The starting design was an 84-residue minibinder that lay against arginine deiminase from Lactobacillaceae, mainly through its third helix. All structures and binding effects described here were computed, and none was measured.

Target sequence: MIKKSDYPRYIQMLKRRPEFSGFTPDEFNQLEQQVRIKEYPKGQLLFDQADTRSRFYFVISGLLRSERIDETGDFSFYSFIAENKGFPYRGLFHDHEYAYAVNTMTPAVVASFPMAEFENLLTRNSEMMKRVVVEMGQIINENEDQLQQMVTSSASDRVRNALKILGRKLGNQLADDRWFVPYAITLIELAKMAGTTRETASQVVQRLEADGQIIYEHKHFTIFIK

Starting binder sequence: SLLLAFRRAVEEFDRNPTEETLDRAGEALERLRQDAVAKAQAADEDDDDDDDADLDADRARIQFLLAHRIYVRKMKAYRRRRQQ

Early in helix 3, binder D51, D54 and D58 formed salt bridges with target R198, K219 and K192, respectively, and binder R61 paired with target E67. Further along, binder F64, L65, L66 and H68 covered a hydrophobic patch around target L45 and I69, while binder R69 and K76 paired with target D48 and E97. Helix 2 and the following loop rested against target P41 and K42.

## Round 1: D51E

Binder D51, which lay against target R198 and formed a salt bridge with it, was lengthened to glutamate. Predicted affinity was essentially unchanged, and the starting design was kept. E51 preserved both interactions but also came near the like charge of target E199, so the extra reach apparently offered no net benefit.

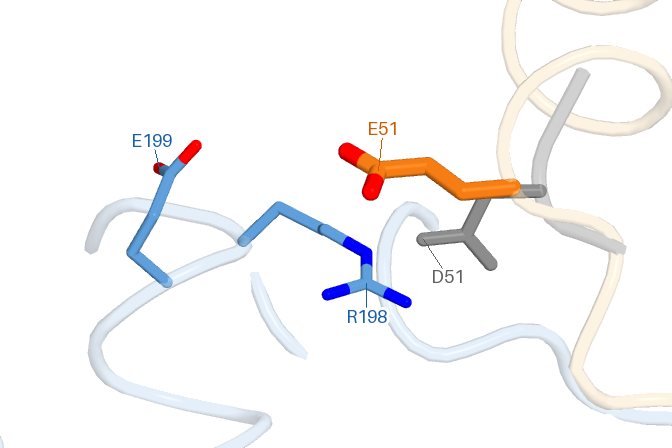
Binder D51E beside target R198 and E199, with the old side chain in gray, the new one in orange and target residues in blue. Dashes in these pictures mark polar contacts in a single prediction; the text follows the consensus of the predictions, so the two can differ.

## Round 2: A43Q

In the binder's loop, A43 only grazed target K219 and was mutated to the larger, polar glutamine. The variant scored below the starting design and was dropped. It could not be placed reliably on the target, so no contacts explained the decline.

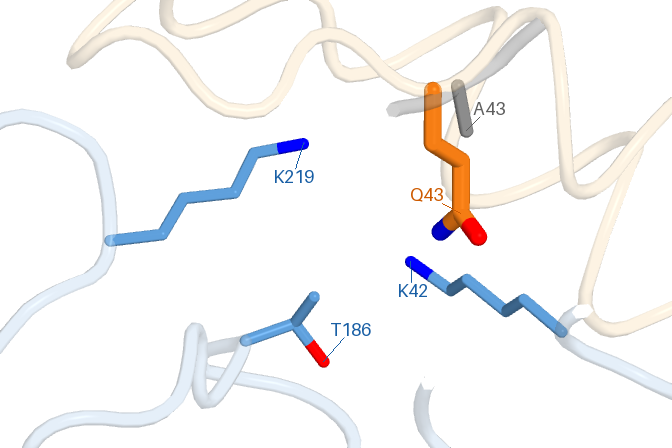
A43Q laid onto the earlier design's pose, with target K42, T186 and K219.

## Round 3: D54T

Threonine replaced binder D54, a helix 3 residue that touched target T186 and formed a salt bridge with target K219. Predicted affinity decreased. The binding pose was uncertain, but removing the negative charge opposite K219 was a plausible cause.

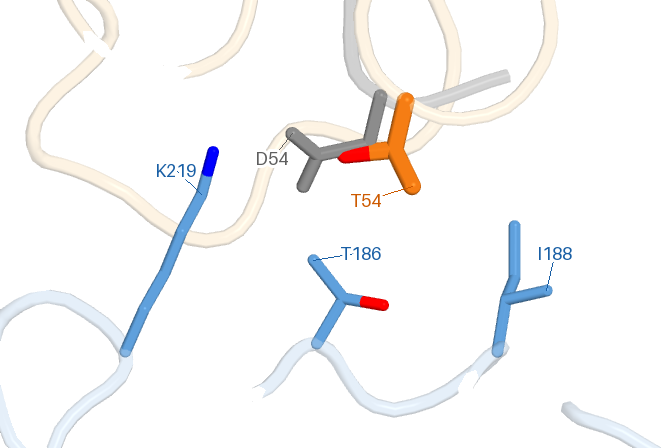
D54T with target T186, I188 and K219.

## Round 4: L66R

Binder L66, resting on target I69 and E71 from helix 3, became arginine. The mutation was expected to hurt binding. No dependable pose emerged. Although arginine could in principle pair with E71, a long, charged side chain may have suited this partly nonpolar spot poorly.

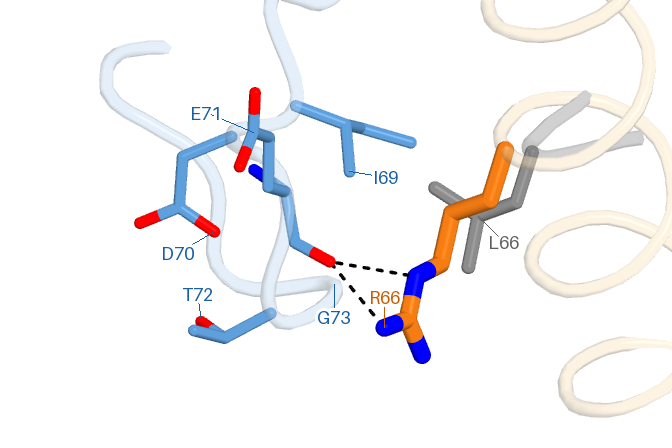
L66R beside the target stretch from I69 to G73.

## Round 5: L66I

The same leucine, with its contacts to target I69 and E71, was exchanged for its isomer isoleucine. This variant scored about level with the starting design and was not adopted. I66 touched E71 but no longer I69, while binder H68 gained packing and a hydrogen bond with target D48. An aliphatic side chain of similar size seemed sufficient here.

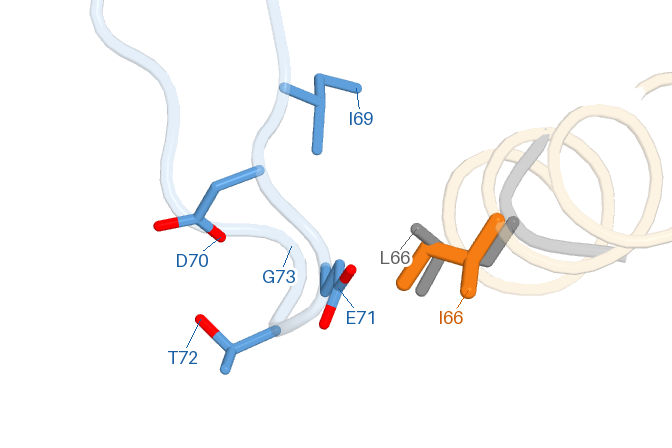
L66I with target I69, D70, E71, T72 and G73.

## Round 6: D48E

Binder D48, a loop residue with no consistent target contact, was changed to glutamate. The modelled interface neither improved nor deteriorated appreciably. E48 just brushed target H218, probably too lightly to matter, and the aspartate stayed.

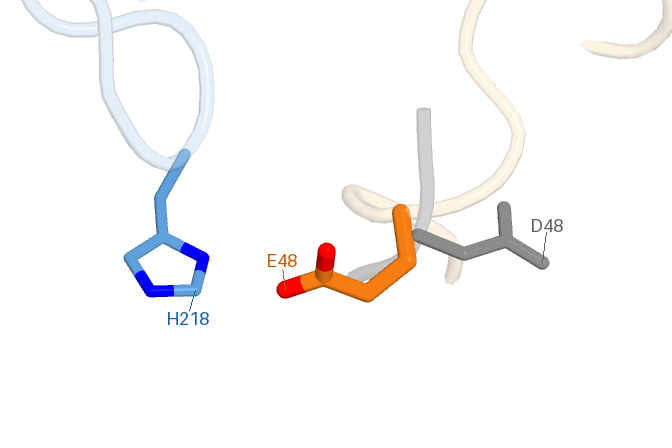
Binder D48E near target H218.

## Round 7: D47E

Its loop neighbor, binder D47, made only glancing contact with target H218 and was also extended to glutamate. Predicted affinity held steady, so the mutation was left out. The longer side chain settled against H218, but this contact from a presumably flexible loop appeared to be worth little.

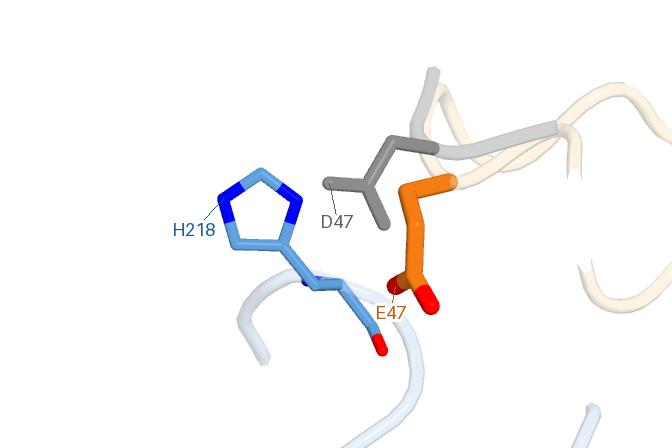
D47E near target H218.

## Round 8: R61K

Lysine replaced binder R61 in helix 3. The arginine had formed a salt bridge with target E67 and leaned on target R65, close to the positive charges of both R65 and target K192. Predicted affinity decreased sharply. The variant had no trustworthy pose, but since the charge was conserved, the loss suggested a need for arginine's reach or its flat guanidinium group.

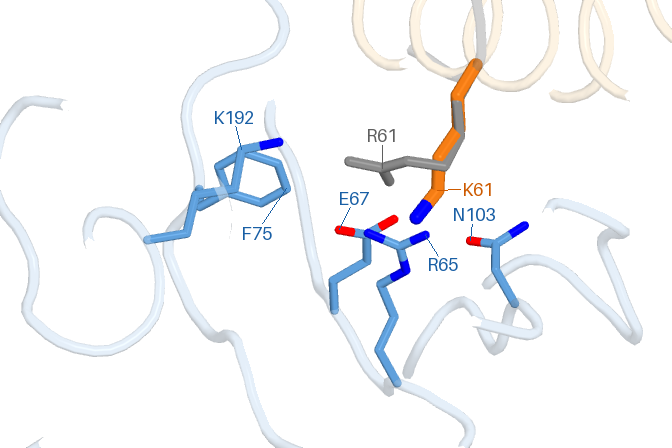
R61K laid onto the earlier design's pose, with target R65, E67, F75, N103 and K192.

## Round 9: Q41M

Binder Q41 in helix 2, which skimmed target P41, was mutated to the nonpolar methionine. The change was expected neither to help nor to hurt, and it was not kept. M41 found no lasting partner on the target, consistent with a position at the margin of the interface.

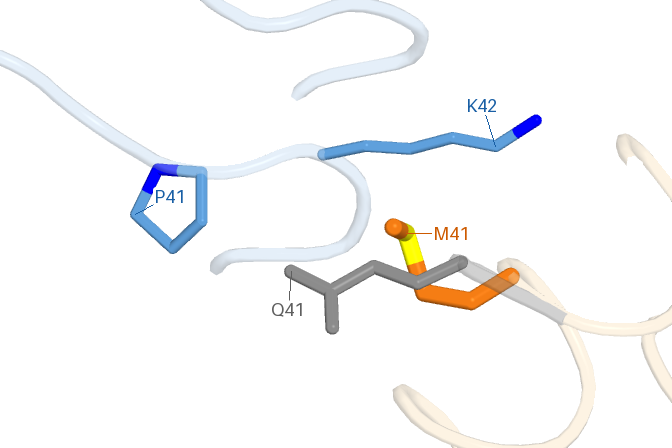
Q41M with target P41 and K42.

## Round 10: D54W

Binder D54, the partner of target T186 and K219, was changed to tryptophan. The modelled interface deteriorated. The variant's placement was unresolved, but both a small and a large neutral residue had now fallen short, pointing to the lost salt bridge as a likely shared cause.

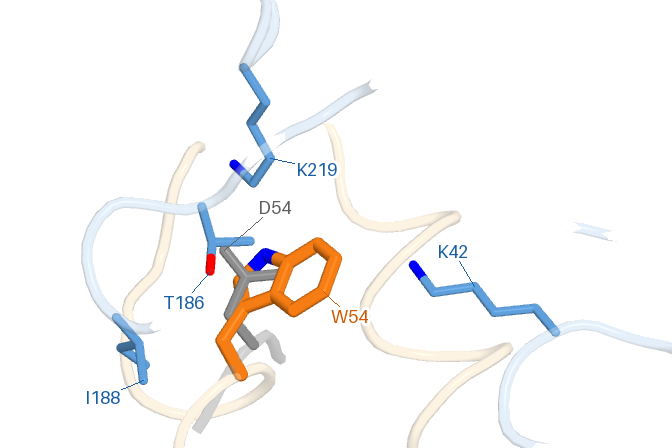
D54W among target K42, T186, I188 and K219.

## Round 11: L66H

Histidine took the place of binder L66 against target I69 and E71. The result scored below the starting design, and its contacts could not be assigned with confidence. Taken with arginine and isoleucine, it suggested that this position preferred aliphatic side chains to polar ones.

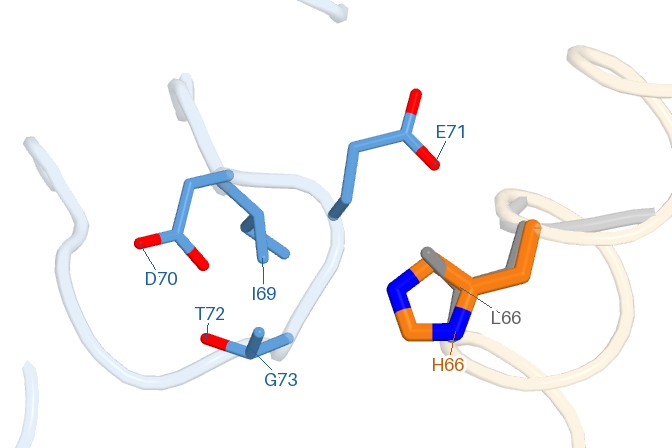
L66H alongside target residues I69 through G73.

## Round 12: L65K

Binder L65, which sat on target L45 and I69 in the middle of helix 3, became lysine. Predicted affinity decreased, leaving the starting design as the best design so far. No reliable pose was obtained, though the cost of burying a charge against hydrophobic residues was a reasonable explanation.

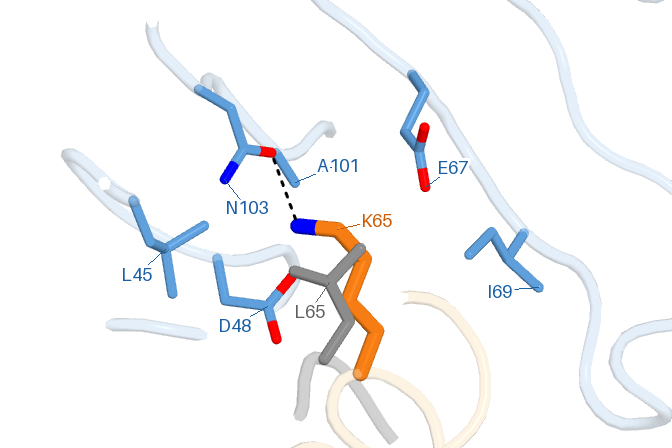
L65K with target L45, D48, E67, I69, A101 and N103.

## Round 13: V72W

Farther along helix 3, binder V72 lightly touched target A50 and D51 and was enlarged to tryptophan. The variant scored on a par with the starting design and was set aside. W72 pressed against target D51 and hydrogen-bonded to the target A50 backbone, and binder R69 gained packing on target D48. Binder K76 lost its own hydrogen bond to A50, so the changes may have cancelled out.

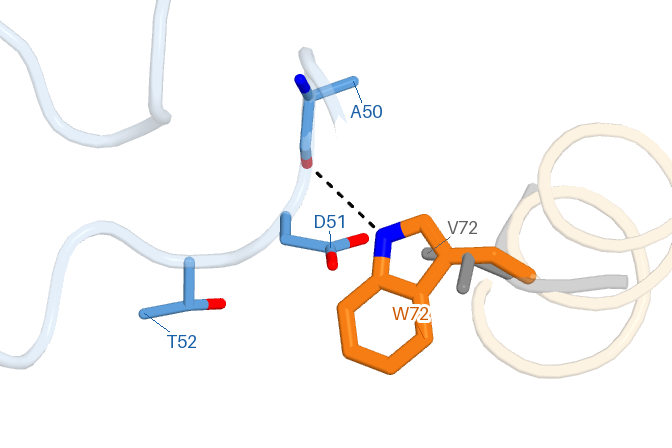
V72W with target A50, D51 and T52.

## Round 14: F64L

Binder F64 in helix 3, whose ring lay on target L45, was reduced to leucine. Predicted affinity increased greatly, and this became the best design so far. L64 still touched L45, while binder L65 gained contact with target E67 and binder H68 gained packing and a hydrogen bond with target D51. The smaller side chain may have let the helix seat more closely. That hydrogen bond had also appeared in round 1 without benefit, so it was unlikely to be the whole explanation.

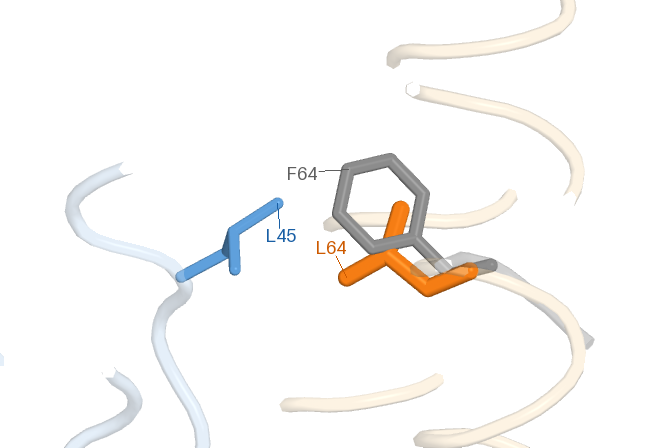
F64L beside target L45.

## Round 15: D51E

With F64L in place, binder D51, still in a salt bridge with target R198, was again mutated to glutamate. Predicted affinity hardly moved, and the aspartate was retained. E51 kept the bridge and added packing on R198, while binder V72 lost contact with target D51. Either acidic residue seemed able to serve here.

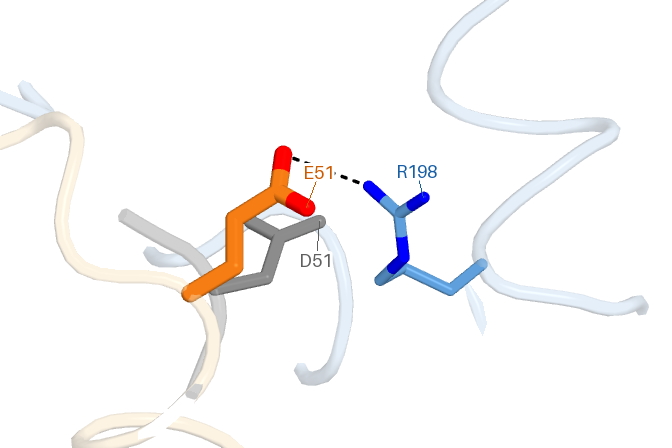
Binder D51E beside target R198.

## Round 16: A43Q

In the F64L design, the backbone of binder A43 hydrogen-bonded to target K219, and this loop residue was again changed to glutamine. The modelled interface improved, making the double mutant the best design so far.

Q43 itself only brushed target K42 and T186. Binder A40 gained a backbone hydrogen bond to K42 and binder E45 reached target A184, while binder D44 lost its packing and salt bridge with K42 and binder V72 lost contact with target D51. The benefit probably came from a rearranged loop. Because the same mutation had scored below the starting design in round 2, its effect appeared to depend on F64L.

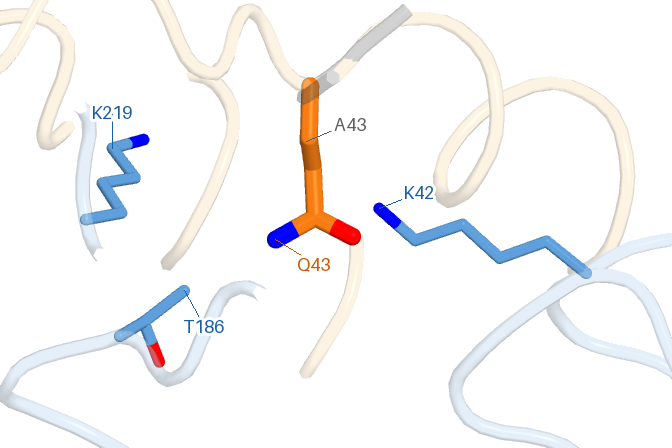
A43Q with target K42, T186 and K219.

## Round 17: E45T

Binder E45, the loop residue now lying against target A184, was shortened to threonine. The variant scored about the same as the best design so far and was not carried forward. T45 had no persistent contact, and binder D48 lost its hydrogen bonds to the backbone of target H218 and K219. Binder D44 regained its salt bridge with target K42, which may have compensated.

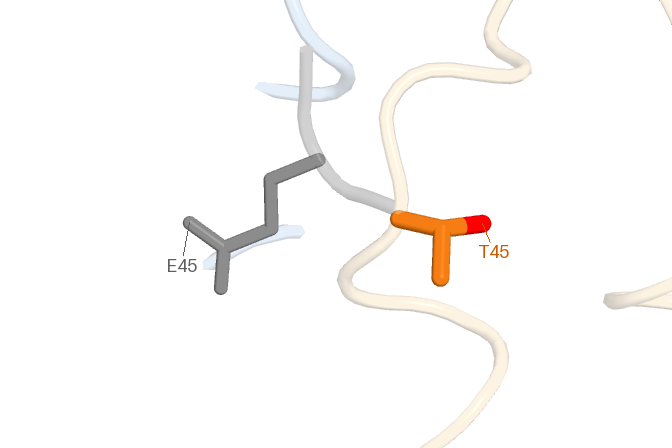
E45T with the old binder laid onto the new pose and no target residue close enough to draw.

## Round 18: R61K

Lysine was substituted for binder R61 in the double mutant, where the arginine paired with target E67, touched target R65 and N103, and lay near target K192. The variant scored far below the best design so far and was discarded.

K61 kept the E67 salt bridge and the N103 contact, but stopped packing on R65 while staying near its charge. Elsewhere, binder A40 and D48 lost hydrogen bonds to target K42 and H218, respectively, and binder E45 left target A184. Arginines can stack their guanidinium groups despite their like charges, so lysine may have kept the repulsion without the offsetting packing.

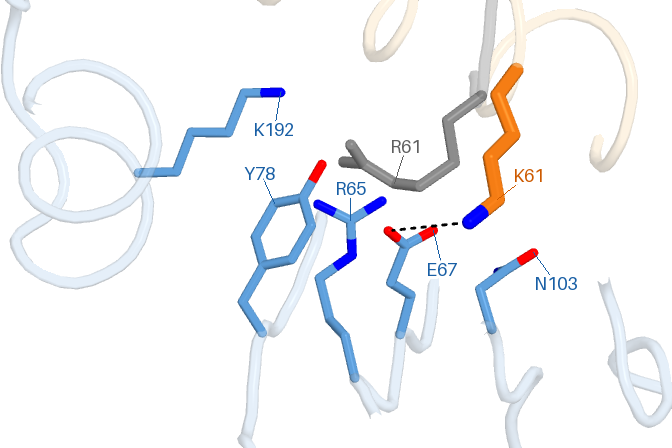
R61K among target R65, E67, Y78, N103 and K192.

## The final design

The best design overall carried F64L and A43Q. It scored far above the starting design, and its interface was predicted with confidence.

Final binder sequence: SLLLAFRRAVEEFDRNPTEETLDRAGEALERLRQDAVAKAQAQDEDDDDDDDADLDADRARIQLLLAHRIYVRKMKAYRRRRQQ

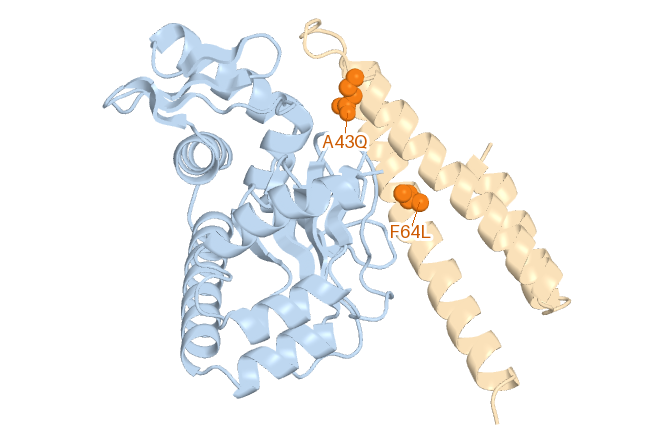
The whole final complex, with the target in pale blue, the binder in pale orange and the side chains changed by A43Q and F64L as orange spheres.

## What the target wanted from a binder

The predictions favored a helix with aliphatic side chains over target L45 and I69. Leucine scored far above phenylalanine at binder position 64 and above lysine at 65, while position 66 accepted leucine or isoleucine.

Around this patch, they favored complementary charges: arginine at binder position 61 beside target E67 and R65, aspartate at 54 facing target K219, and either acid at 51 facing target R198. Binder D58, R69, R73 and K76 formed further salt bridges in the final model, and binder H68 hydrogen-bonded to target D51, although these positions were never mutated.

Glutamine at binder position 43 was expected to help only alongside L64, and the mutations at 41, 45, 47, 48 and 72 made little difference. The predictions argued against removing the charge at 54, placing charged or polar side chains at 65 or 66, and, most strongly, treating lysine as a substitute for arginine at 61.